# Tuning a minibinder against a bacterial EIIB protein

The target was fructose-like EIIB component 2 from Escherichia coli O6:H1, a protein of the sugar-importing phosphotransferase system (PTS). The site was a mostly helical surface with an adjoining loop, mixing hydrophobic side chains with acidic and basic ones.

Target sequence: MTKIIAVTACPSGVAHTYMAAEALESAAKAKGWEVKVETQGSIGLENELTAEDVASADMVILTKDIGIKFEERFAGKTIVRVNISDAVKRADAIMSKIEAHLAQTA

Starting minibinder, 78 residues: PPEPSDGPLSPEEAQVVRDIFYRAMNELQRRLRRRGVSALSRREIRRVVEAAFAEFGYDYPPELDLMYRVMVKMFGPQ

Predicted complex (target, then binder):
Amino acid sequence: MTKIIAVTACPSGVAHTYMAAEALESAAKAKGWEVKVETQGSIGLENELTAEDVASADMVILTKDIGIKFEERFAGKTIVRVNISDAVKRADAIMSKIEAHLAQTA
Amino acid sequence: PPEPSDGPLSPEEAQVVRDIFYRAMNELQRRLRRRGVSALSRREIRRVVEAAFAEFGYDYPPELDLMYRVMVKMFGPQ
């Protein structure tokens, strides 16, 4: 079963951070994938990815609008970097590109 | 064909969405406290989110639906 993990963070505050997380989660679930999204907002990390989550993940999605804390956790993983606006508005397209990539590498 | 992208989030768009988010969140928190309940119905949460968007004259249906779903996770039954 494909597993996607993601981290969303936004310099402008929590709104886009949470909205991007929701959009990515919904798009991955629509593909039938396991998904977990950590948010990094003004109050700290929420839904923090564990070492087990990282080890089992097939792909990592990171928003690139601001630096992601503890990014070293993802060393060795395949990472997709996206603008948070694209995560909010085009999550289905992001997942379709990931699907095509995984099909080529399978 | 070229891939569409909005690029980095503009400060003006971010500010408006942030203002709408806090307006809806503060109203939902106020209603929870006033009524002494632990959750609000999905219908009521939807109305509050819609009213917040309308207050700012902003009609982005994808953003509204996403914000509604976020608010349901925060304030709704579950």

Every structure and binding outcome here was predicted by computation, and none was measured.

In the starting model, the binder's first helix laid Val17, Phe21 and Tyr22 against the target's Val14 to Met19 stretch. Its third helix covered target Tyr18, Met19 and Ala23 and formed salt bridges with Glu22 and Glu25. Its N-terminal loop ran past target Ser85, Asp86, Arg90 and Lys97. Each candidate was made from the best design so far, the baseline, and compared with it.

## The N-terminal loop and its polar partners

G7Q/P8S/Y22L left predicted affinity about the same and was not kept. Binder Gln7 lost glycine's backbone hydrogen bond to target Ser85, while Ser8 gained hydrogen bonds to target Asp86 and Arg90, possibly an even trade. In the first helix, Leu22 touched target Val14 as tyrosine had.

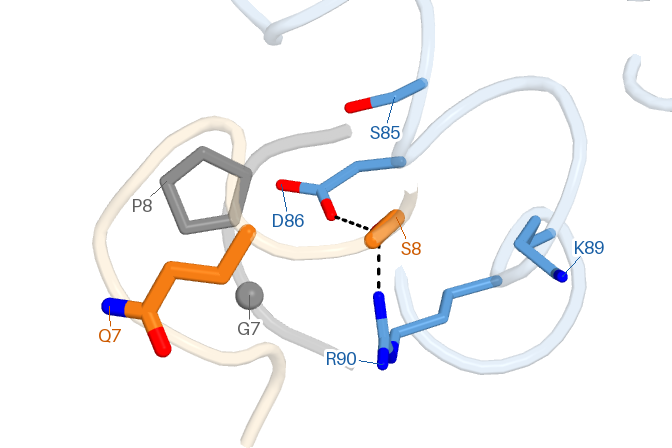
P8S and G7Q near target Ser85, Asp86, Lys89 and Arg90, with old side chains gray, new ones orange and target residues blue. Here and below, any dashes link polar atoms that lie close in one sampled model; the description keeps to bonds found in a majority of the models.

With D6E, predicted affinity was lower. The loop's Asp6 had formed a salt bridge with target Arg90, which Glu6 only grazed. The charge was unchanged, so the extra methylene probably misplaced the carboxylate.

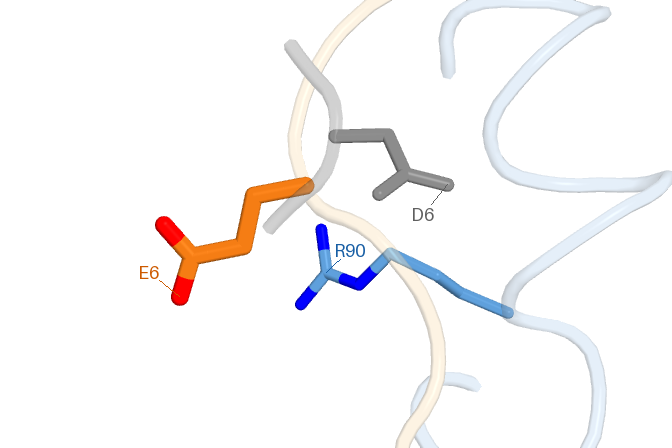
D6E beside target Arg90.

P4Q/D6R/R18H gave far lower predicted affinity. The binder could not be placed reliably, leaving no new contacts to read. Replacing Asp6 with a positive residue near target Arg90 was a plausible cause, but its effect could not be separated from the other two substitutions.

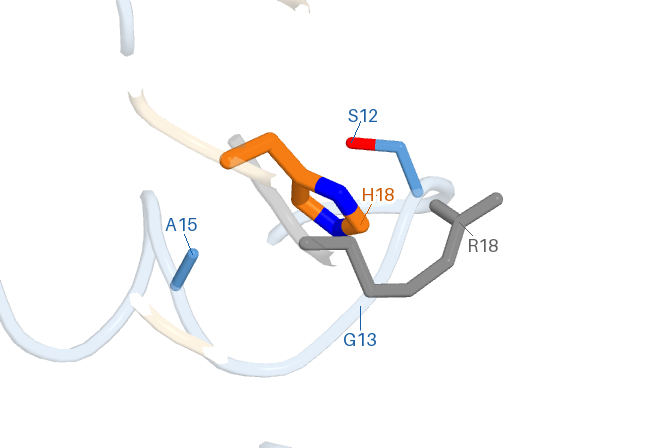
R18H with target Ser12, Gly13 and Ala15.

S5G also sent predicted affinity far lower. Binder Ser5 had hydrogen-bonded to target Asp86, and without it no trustworthy arrangement emerged. Glycine removes the hydroxyl and frees the backbone, which may have mattered in this lightly anchored version of the loop. The starting design remained the baseline.

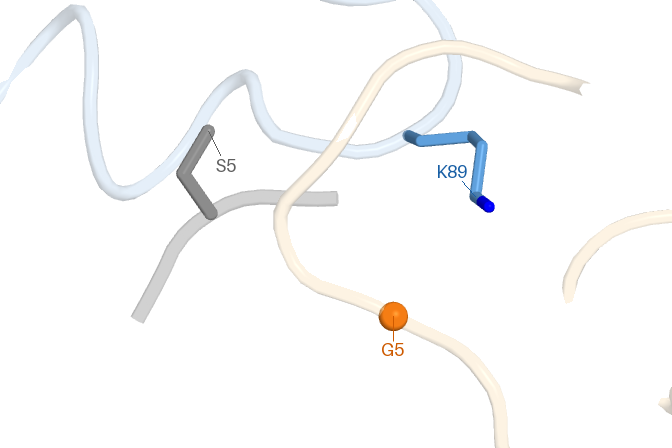
S5G near target Lys89.

## The loop's ends and the first helix

P2F made predicted affinity far higher and became the baseline. Binder Pro2 had made no lasting contact, whereas Phe2 lay against target Asp86, Arg90, Ala93, Ile94 and Lys97. An aromatic ring can cover both hydrophobic residues and the carbon stems of charged ones, so it likely pinned down the loose terminus.

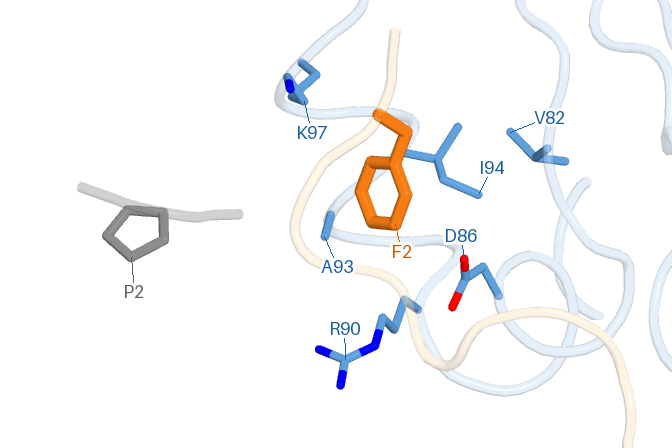
P2F among target Val82, Asp86, Arg90, Ala93, Ile94 and Lys97.

Predicted affinity hardly moved with L9S, and leucine stayed. Binder Leu9 had rested on target His16 and Ile84, while serine only skimmed Ser85 and Lys89. The binder shifted, and new hydrogen bonds from its loop backbone to target Lys89 and Arg90 may have compensated.

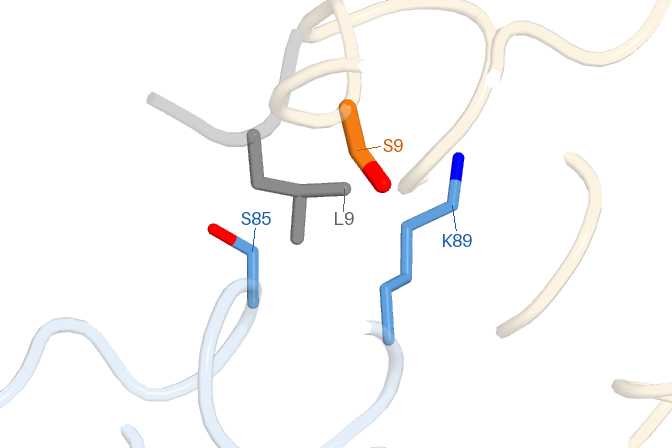
L9S beside target Ser85 and Lys89.

S5D/V16L/R18H/L32M roughly matched the baseline in predicted affinity and was set aside. Asp5 gave up serine's hydrogen bonds to target Asn83 and Asp86, but His18 preserved arginine's bond to the backbone of target Ser12. Binder positions 16 and 32, in the first helix, had no stable target contact before or after.

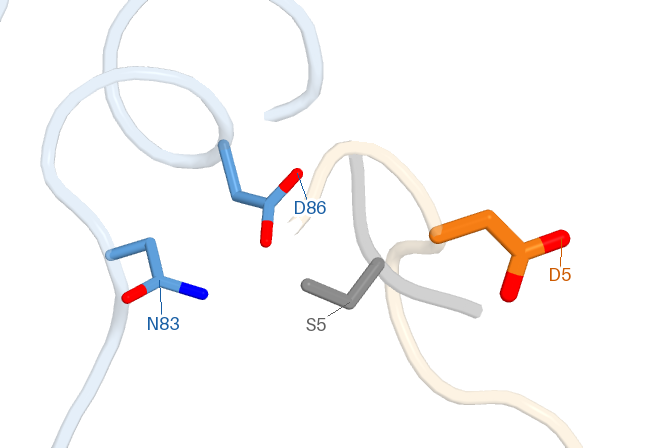
S5D near target Asn83 and Asp86.

For A14F, predicted affinity came out lower. Ala14, in the binder's first helix, had scarcely reached the target, while phenylalanine pressed against target Cys10 and His16. Binder Phe2 lost target Ile94, but that had also happened in neutral candidates, so the contacts did not clearly explain the drop.

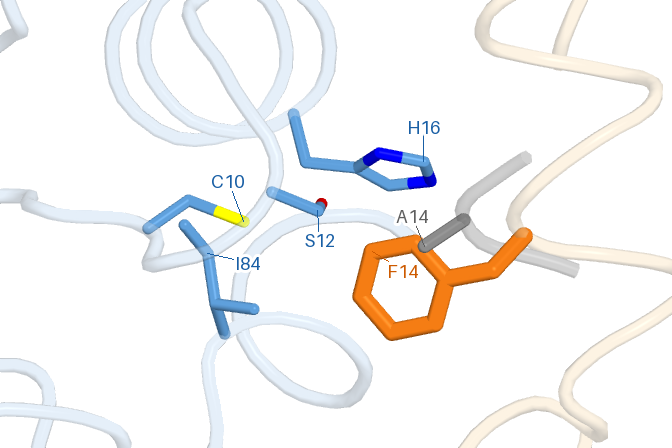
A14F with target Cys10, Ser12, His16 and Ile84.

S5D/P8G/A14F/R18H yielded higher predicted affinity, and all four substitutions entered the baseline. Where Pro8 had made only glancing contact, Gly8 hydrogen-bonded through its backbone to target Asp86, and neighboring Leu9 paired backbones with target Ser85. Phe14 and His18 both leaned on target His16, while Asp5 kept a hydrogen bond to target Asn83.

Glycine has flexibility and a backbone NH that proline lacks, and may have let the loop accommodate the ring at position 14. P8G was never tested alone, however, so the gain belonged to the combination.

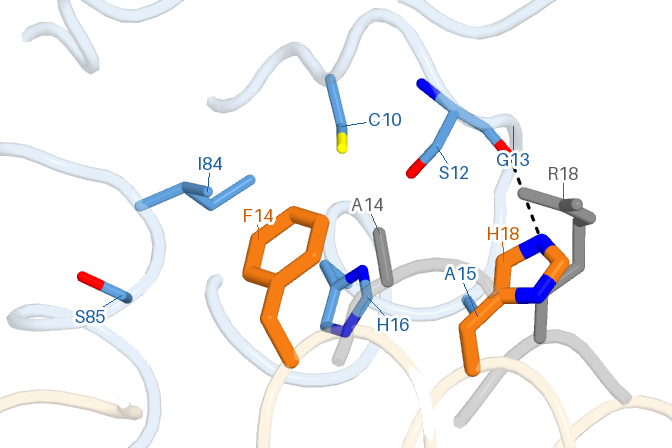
A14F and R18H around target Cys10, Ser12, His16 and Ile84.

## The periphery and the N-terminal tip

N26E nudged predicted affinity slightly higher and was carried forward. Neither residue at this first-helix position engaged the target consistently, so the contacts offered no explanation.

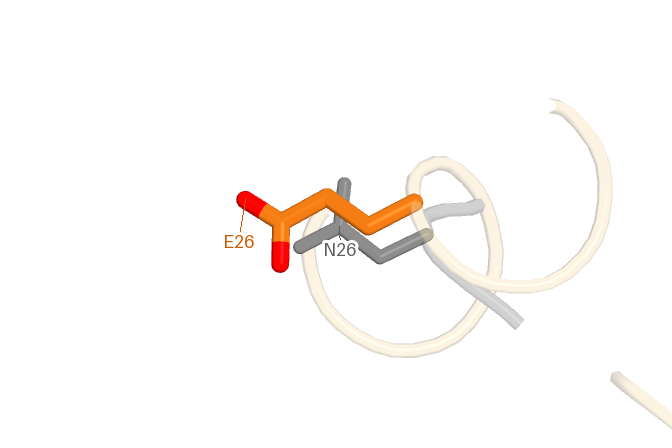
N26E, with no target residue close enough to draw.

F2N lowered predicted affinity. In this baseline, binder Phe2 sat against target Val80 and Lys97, and the small, polar asparagine found no regular partner. The lost packing was the likely cost in this setting.

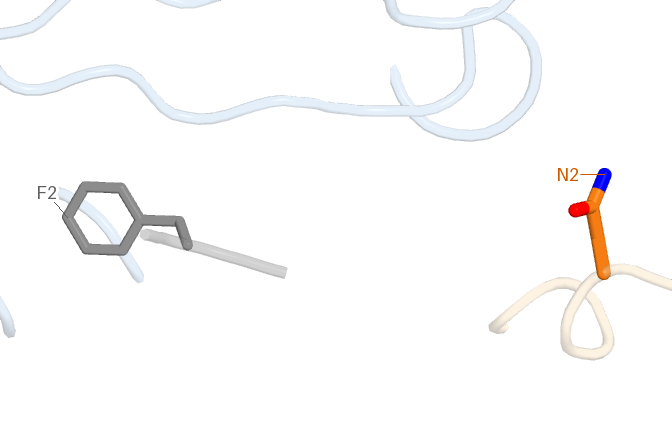
F2N, with no target residue within drawing range.

Predicted affinity was likewise lower for F2N/D5G/D6E/E26D, so the baseline held. Binder Asn2 again lost the ring's packing, Gly5 and Glu6 gained backbone hydrogen bonds to target Arg90, and Asp26 stayed off the interface. Given its effect alone, F2N could have accounted for the decline.

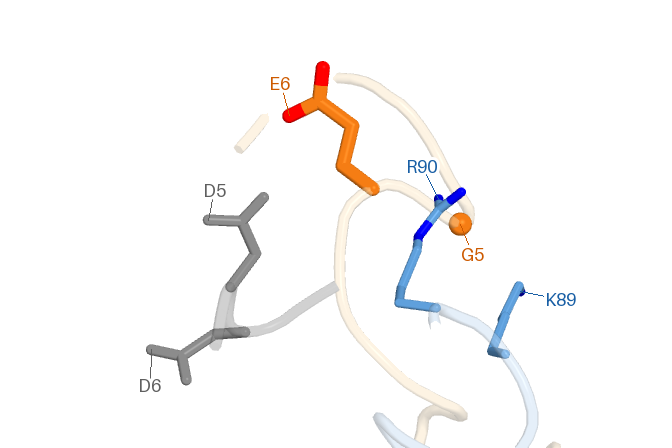
D5G and D6E near target Lys89 and Arg90.

## The third helix's edge and the loop

P1N/V16L/E63I raised predicted affinity and became the baseline. Asn1 brushed target Ile79 and Val80, and Leu16 made no persistent contact. In the third helix, Ile63 lightly touched target Met19 and Val88, where glutamate had grazed Met19 and Lys89. Binder Tyr60 also settled against target Lys89. Removing a charge beside hydrophobic residues may have helped, though no substitution was isolated.

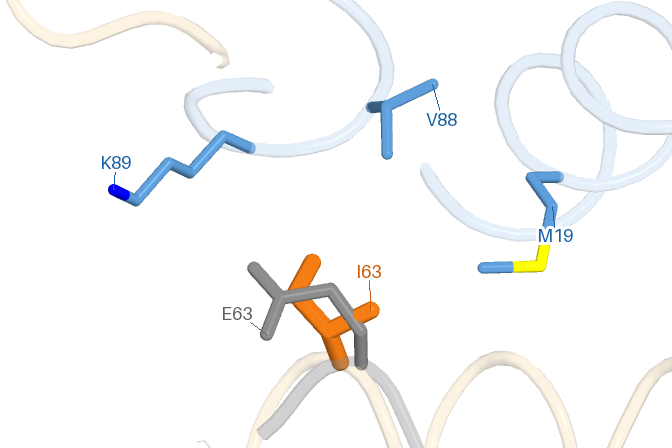
E63I beside target Met19, Val88 and Lys89.

P4K/D5Q/L9S made little difference to predicted affinity and was not adopted. Lys4 lost proline's faint contacts, Gln5 lost the salt bridge Asp5 now made with target Lys97, and Ser9 shed leucine's packing while keeping a backbone hydrogen bond to target Ser85. Added contact between binder Phe2 and target Val82 and Ile94 perhaps offset this.

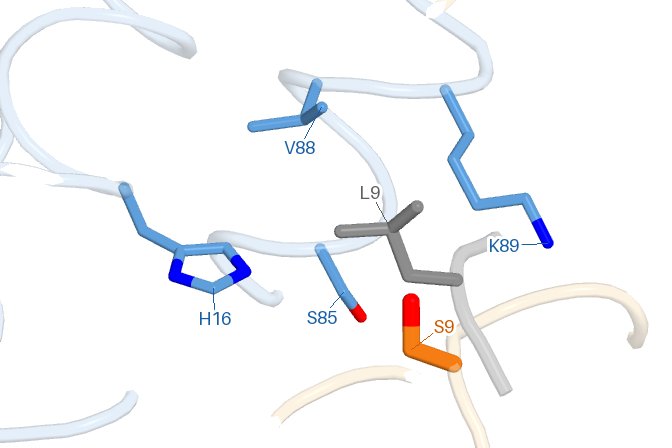
L9S with target His16, Ser85, Val88 and Lys89.

With F2P/D5G/F14A/H18R, predicted affinity was slightly lower. Binder Phe2 had been nestled among target Met59, Val80, Lys97, Ile98 and His101, whereas proline met Lys89. Ala14 lost the ring's packing on target His16 and Ile84. Hydrogen bonds from Gly5 to target Arg90 and from Arg18 to target Ser12 may have softened the loss of both rings.

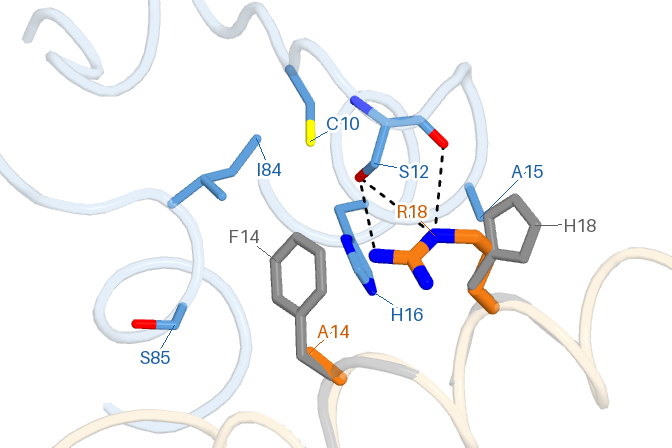
H18R and F14A near target Cys10, Ser12, His16 and Ile84.

F2S left predicted affinity essentially unchanged, and phenylalanine was retained. Serine kept none of the ring's contacts, but binder Asp5 gained a salt bridge with target Lys89 and a backbone hydrogen bond to Arg90. By this stage the loop apparently had another way to attach and depended less on the ring.

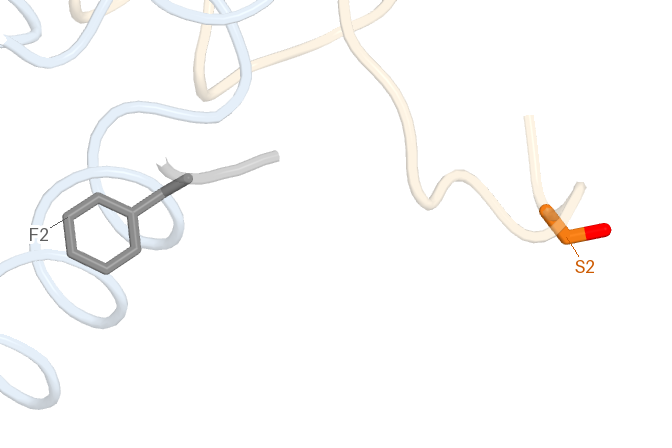
F2S, with no target residue near enough to show.

E3D produced no clear change in predicted affinity and was not kept. Binder Asp3 lost glutamate's backbone hydrogen bond to target Lys97, while Asn1 picked up bonds to that lysine and to the backbone of target Arg81, a possible counterweight.

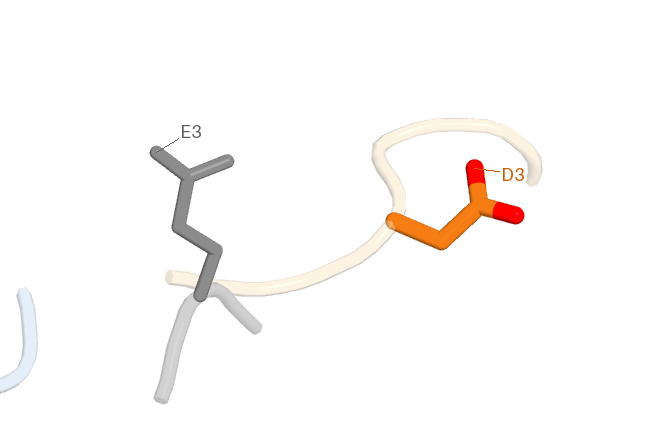
E3D, with no target residue close enough to appear.

## What this target wants

The best design came from the P1N/V16L/E63I candidate, and its predicted affinity was far higher than the starting design's. Altogether it carried P1N/P2F/S5D/P8G/A14F/V16L/R18H/N26E/E63I, with a confidently modelled interface.

Final sequence: NFEPDDGGLSPEEFQLVHDIFYRAMEELQRRLRRRGVSALSRREIRRVVEAAFAEFGYDYPPILDLMYRVMVKMFGPQ

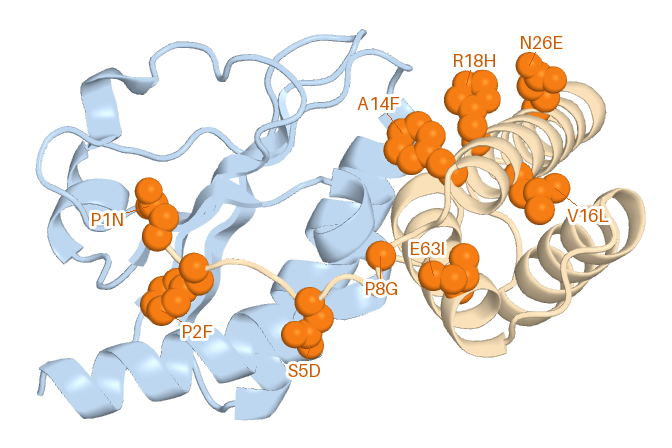
The final complex, with the target pale blue, the binder pale orange and side chains that differ from the start as orange spheres.

The predictions favored a hydrophobic core over target Ala15, His16, Tyr18 and Met19, supplied by binder Val17, Phe21, Leu66, Met67, Val70 and Met74. Opposite charges bordered it: binder Arg69 met target Glu22, Lys73 met target Glu22 and Glu25, and Glu13 met target Lys89. These binder positions were never varied, so their importance rested on modelled contacts alone.

Among the varied positions, the clearest predicted gain came from an aromatic ring at binder position 2, which ended up by target Val80, Lys97 and Ile98, although serine was tolerated there later. The predictions also favored a flexible Gly8 with Asp5, Phe14 and His18 as a set, giving backbone hydrogen bonds to target Ser85 and Asp86 and rings around target His16. A nonpolar residue at binder position 63 was part of another favorable set.

The predictions argued against asparagine at binder position 2, against adding Phe14 alone, and against lengthening Asp6 or replacing Ser5 with glycine in the original loop. Because that loop kept rearranging, the value of a side chain often depended on the rest of the design.